# Mutational analysis of a nanobody against a Sphingomonas CAP domain-containing protein

The site on this Sphingomonas CAP domain-containing protein posed a mixed chemical problem: a strand with backbone groups available for hydrogen bonding lay among aromatic side chains and several carboxylates. A binder had to cover the nonpolar surface while satisfying the polar groups around it.

Target sequence: MLARSARDWARYLARTGKFEHSPDSPWWSGPEGENLWAGTVNYYQPEAMVGLWASEKRAYKAGVFPNNSRTGRVEDVGHYTQLIWEKTGAVGCALERGRNEDFLVCRYTQAGNVLGERPI

Starting nanobody (VHH, 123 residues): QVQLVESGGGLAKPGGSLRLSCVATGTISDTKIMGWYRQAPGKDRELVAEITSDGRTNYADSVKGRFTISRDDAKNAVYLQMSDLKSEDTAVYYCNIQLFRRGRFGLRANVYWGQGTRVTVSS

None of these binders was made or assayed; all structures and binding effects were predicted. Residues were numbered sequentially along each chain, without an antibody numbering scheme.

In the starting model, the CDR3 loop supplied most of the interface. The backbone of binder L107, A109 and V111 hydrogen-bonded along target L36, A38 and T40, while binder R102 and R108 formed salt bridges with target E56 and E101, respectively. A script chose the mutations, and each variant was compared with its parent sequence, the best design up to that point.

## 1. F105L/L107G

Predicted binding to the target under F105L/L107G was severely impaired. Binder F105 had rested against target F19 and E20, and binder L107 against target W37, L52 and W53; the variant could not be placed reliably. Glycine plausibly left that hydrophobic patch uncovered and loosened the paired backbone, although its effect was not separated from that of F105L.

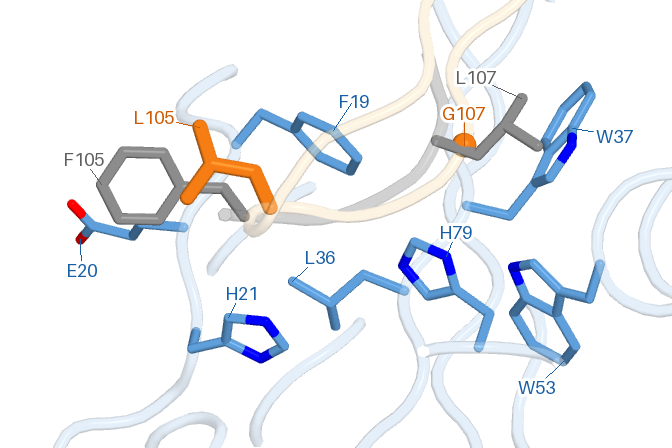
L107G and F105L near target F19, E20, W37 and W53, with old side chains gray, new ones orange and target residues blue. Throughout, dashed lines are the polar contacts of just the one model drawn; the text counts only contacts that most of the models share.

## 2. R102S/N110R

Modelled binding after R102S/N110R deteriorated sharply, and no dependable complex emerged. Binder R102 had paired with target E56, hydrogen-bonded to S55, R73 and the L52 backbone, and lain against D76. Binder N110 had only grazed the target. Serine lacks the reach and charge of arginine, so disruption of this polar network was a reasonable, though unproven, explanation.

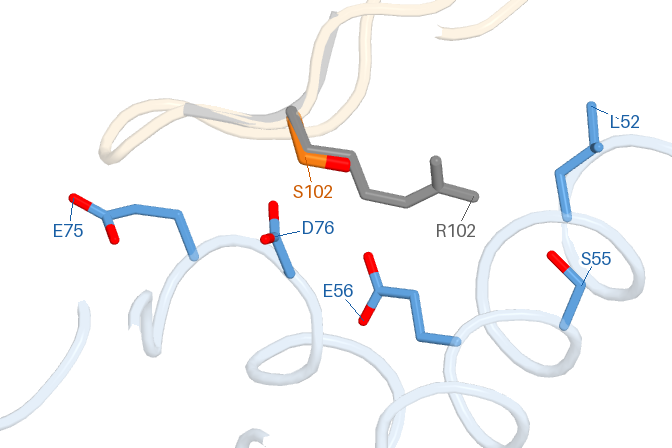
R102S beside target L52, S55, E56, E75 and D76.

## 3. R56G/F100W

Against the parent sequence, the R56G/F100W variant was predicted to bind more weakly. Removing binder R56 eliminated a positive charge near target R58, a change that would ordinarily relieve repulsion. However, binder F100 had contacted both Y44 and L52 of the target, whereas W100 retained only L52. The larger ring may have fitted poorly, or glycine may have made CDR2 too flexible.

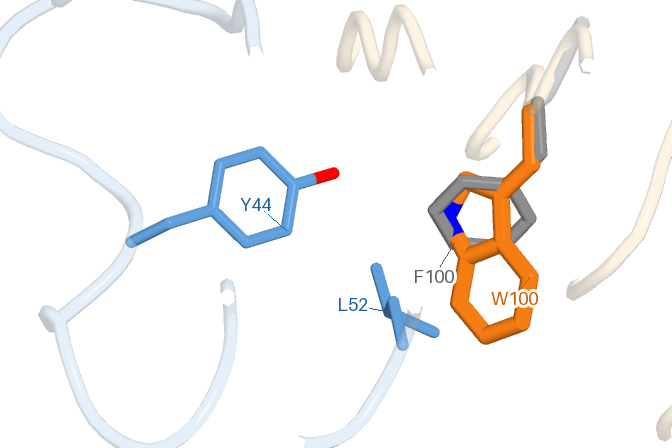
F100W with target Y44 and L52.

## 4. A109T/V111R

With A109T/V111R, computed binding fell far below that of the parent sequence. Binder A109 had sat against target W37 and Y44, and binder V111 against target T40 and Y43, both while bonding to the strand through their backbone. The variant had no well-defined bound arrangement. A branched threonine or a long, charged arginine may have crowded this closely paired segment.

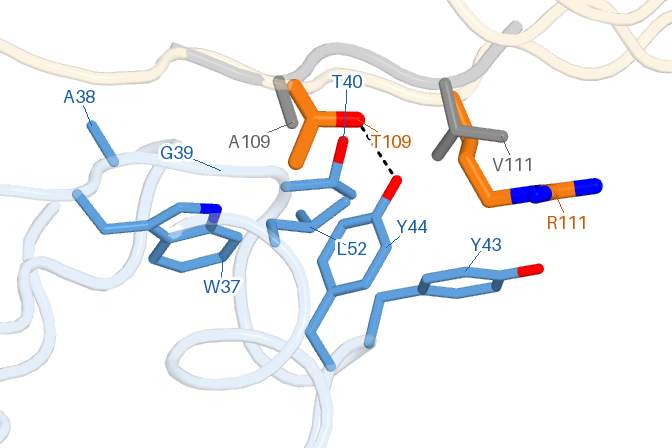
A109T and V111R alongside target W37, A38, T40, Y43 and Y44.

## 5. F100G/R104K/F105E

Binding under F100G/R104K/F105E was predicted to be impaired. In the parent sequence, binder F100 had covered target Y44 and L52, R104 had met target H21 and W27, and F105 had contacted target F19 and E20. The new complex was too uncertain to interpret. Losing both phenylalanines reduced the loop's nonpolar surface, but no single mutation could be held responsible.

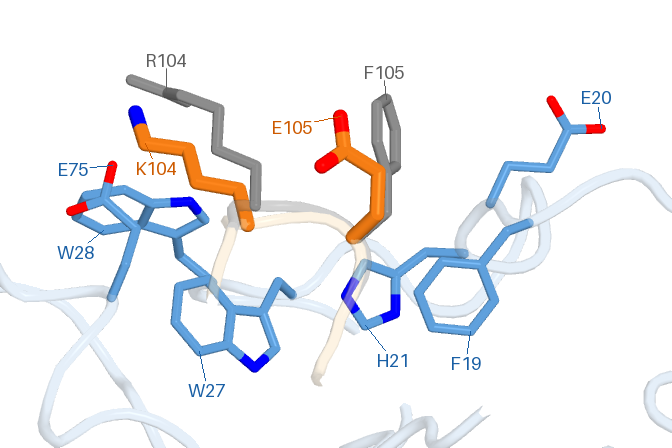
R104K and F105E near target F19, E20, H21 and W27.

## 6. R104L/A109S

After R104L/A109S, computed binding of the target deteriorated. Binder L104 kept the contacts with target H21 and W27, and binder S109 kept the strand pairing while adding a hydrogen bond to target Y44. However, binder Q98 and F100 no longer packed against Y44, and binder R102 lost its bond to the target L52 backbone. The added hydroxyl may have disturbed more than it contributed.

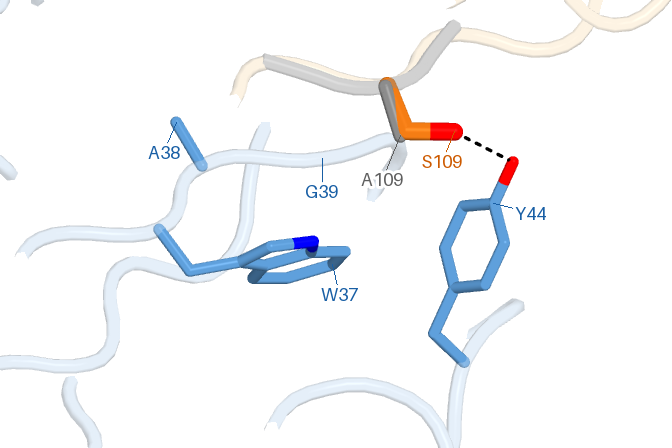
A109S with target W37, A38, G39 and Y44.

## 7. G103K/N110Y

Relative to the parent sequence, the G103K/N110Y variant was expected to bind less tightly. Binder Y110 formed a hydrogen bond to target E101, which N110 had only brushed, while binder K103 remained at the fringe of target E75 and H79. These contacts did not explain the decline. Replacing glycine may have restricted the loop's conformation.

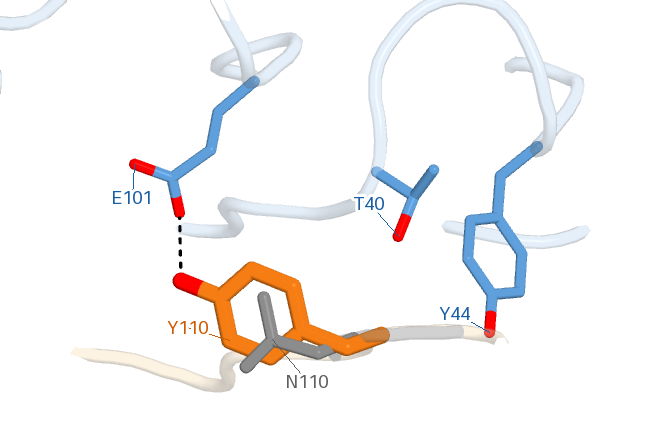
N110Y beside target T40, Y44 and E101.

## 8. R104S/L107I/V111A

With R104S/L107I/V111A, predicted binding held roughly steady. Binder S104 and I107 reproduced the contacts of their predecessors, and A111 kept its backbone bond to target T40 and its contact with Y43. Packing against target T40 and E20 was lost, as was the hydrogen bond from binder Y37 to target Y43. Retaining the backbone bonds and an aliphatic residue at 107 apparently sufficed. The starting design remained the parent sequence.

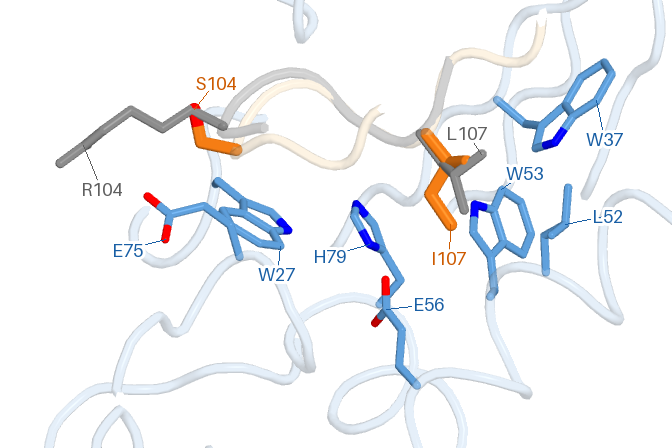
L107I and R104S among target W27, W37, L52 and W53.

## 9. F105E/L107V

Modelled binding under F105E/L107V was improved. Binder E105 still lay against target F19, gave up E20 and gained a backbone hydrogen bond to H21. Binder V107 preserved the strand pairing and hydrophobic contacts and also reached target H79. The loop may have settled more favorably, although the two contributions were not resolved. This variant became the parent sequence.

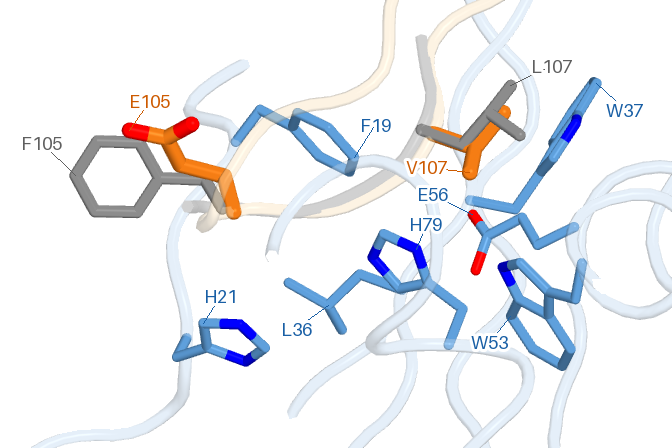
L107V and F105E with target F19, H21, W37, W53 and H79.

## 10. D30S/V107L

Predicted binding after D30S/V107L remained comparable. Binder position 30 made no persistent contact in either form, and restoring L107 gave up target H79 while keeping W37, L52 and W53. Binder W113 gained contact with target Y43. Leucine and valine thus appeared interchangeable, pointing tentatively to F105E as the source of the preceding gain. The parent sequence was retained.

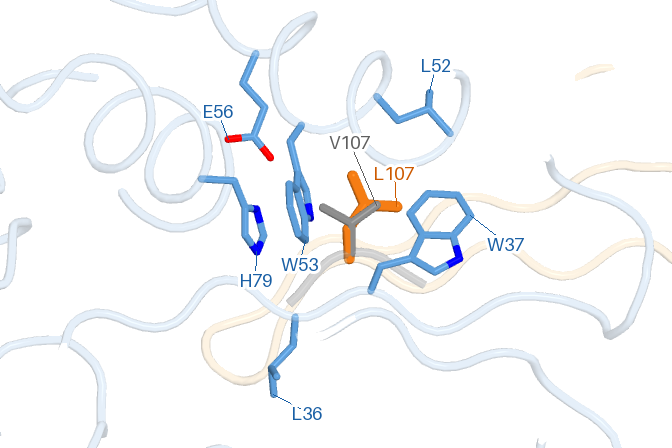
V107L near target W37, L52, W53 and H79.

## 11. Q98I/E105W

The Q98I/E105W variant was computed to bind far more weakly than the parent sequence. Binder Q98 had hydrogen-bonded to target Y43 and Y44, whereas I98, lacking a polar side chain, scarcely reached them. Binder W105 kept target F19 but lost the backbone bond to H21. Binder N96 also lost its bond to target Y43, and A109 its contact with target W37, suggesting broad disruption around the tyrosines.

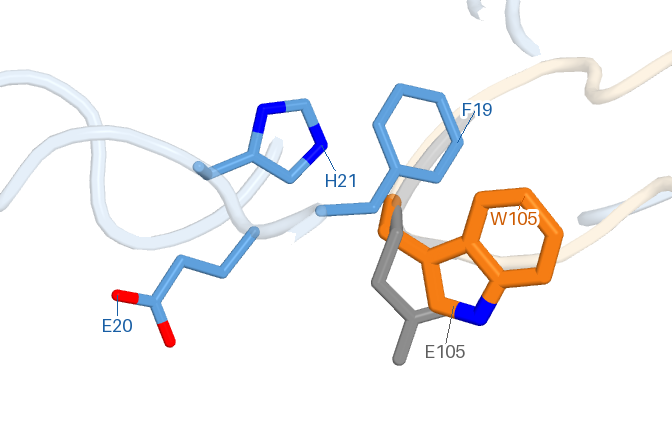
E105W beside target F19, E20 and H21.

## 12. K32N/V107L/V111A

With K32N/V107L/V111A, predicted binding improved over the parent sequence. Binder position 32 had no lasting contact before or after, L107 relinquished target H79, and A111 stopped packing against target T40 while keeping its backbone bond. Elsewhere, binder R102 and W113 gained contacts with target D76 and Y43, respectively. The contacts offered no clear cause, and V107L and V111A had each appeared in neutral variants. All three mutations were carried forward.

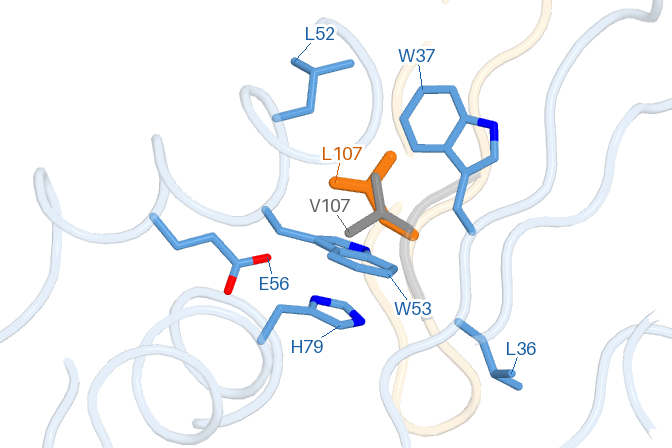
V107L among target L36, W37, L52, W53 and H79.

## 13. R104F/G106F

Computed binding under R104F/G106F was greatly impaired. Binder R104 had formed a salt bridge with target E75 and lain against W27 and W28; F104 instead met target F65, V74 and N113. Binder F106 packed against target F19 and L36, which glycine had only skimmed. Despite new backbone bonds from binder E105 and F106, R102 lost its hydrogen bonds to target L52, S55 and R73. The rings probably rearranged the loop at the expense of that network.

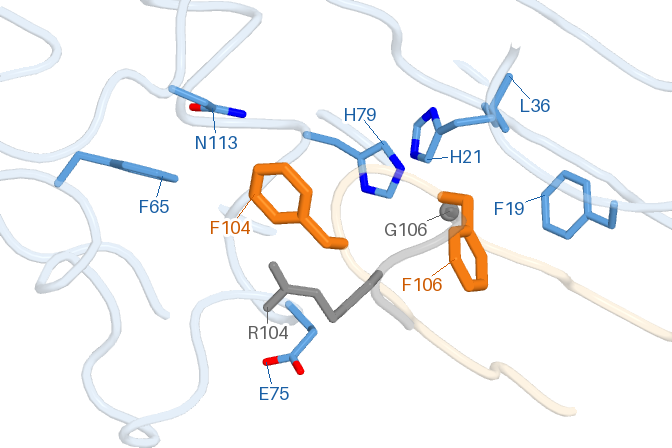
R104F and G106F with target F19, L36, F65, E75 and N113.

## 14. F100M/R108W

After F100M/R108W, modelled binding deteriorated steeply, leaving no trustworthy placement of the binder. Binder F100 had contacted target L52, and binder R108 had lain across target F19 and A38 while pairing with E101. Tryptophan could not supply that salt bridge and may have been too bulky, although methionine could also have contributed.

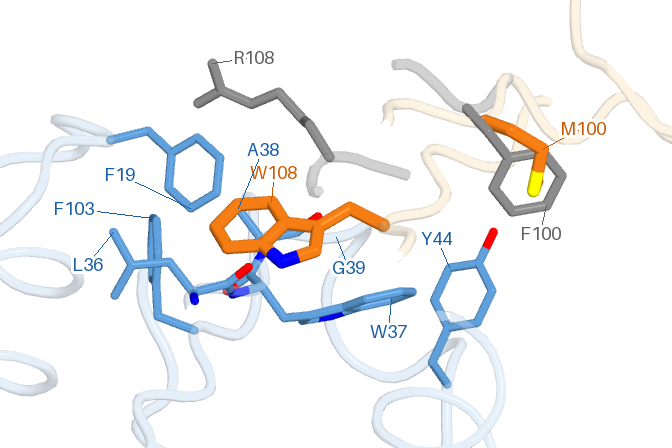
R108W and F100M superimposed on the parent sequence's bound structure, near target F19, W37, A38 and Y44.

## 15. T31D/N110H

Compared with the parent sequence, the T31D/N110H variant was predicted to bind more tightly. Binder H110 kept the hydrogen bond to target E101 that N110 had by then acquired, and added packing against G39 and E101. Binder position 31 made no stable contact in either form. A compact polar ring plausibly suited this spot, but an indirect effect of T31D was not excluded. Both mutations were retained.

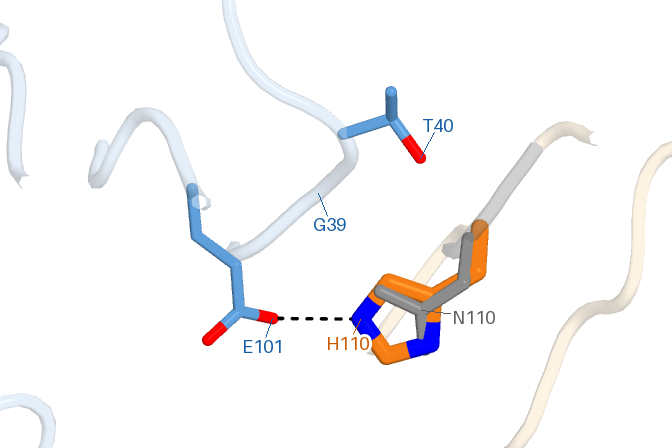
N110H beside target G39, T40 and E101.

## Final design and preferences of the site

The best design was variant 15, which differed from the start by T31D/K32N/F105E/N110H/V111A, position 107 having returned to leucine. Its predicted binding was far better than that of the starting nanobody, and its interface was modelled with confidence.

Final sequence: QVQLVESGGGLAKPGGSLRLSCVATGTISDDNIMGWYRQAPGKDRELVAEITSDGRTNYADSVKGRFTISRDDAKNAVYLQMSDLKSEDTAVYYCNIQLFRRGREGLRAHAYWGQGTRVTVSS

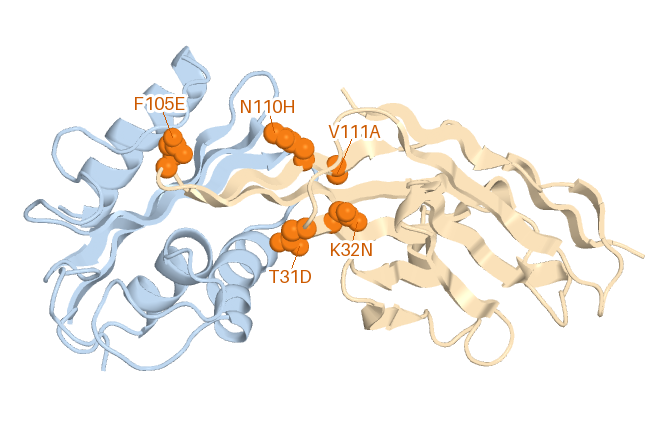
The final complex, with the target pale blue, the binder pale orange and side chains that differ from the start as orange spheres.

The predictions favored a CDR3 whose backbone bonded along target L36, A38 and T40. This segment fared best with an aliphatic residue at binder position 107 (leucine, valine or isoleucine) against target W37, L52 and W53, alanine at 109, and alanine or valine at 111.

Around it, the favored binders kept R102 for target S55 and E56, R108 for target E101, the amides N96 and Q98 for the target tyrosines, and aromatic F100 and W113 for target L52 and Y43. Glutamate at binder position 105 and histidine at 110 accompanied gains, while 104 tolerated serine in one combination.

Because mutations were always combined, individual liabilities remained inferences. The predictions disfavored variants that stripped the side chain from binder position 107, replaced R102, R108, Q98 or F100, enlarged A109 or V111, or put bulky residues in place of G103 or G106.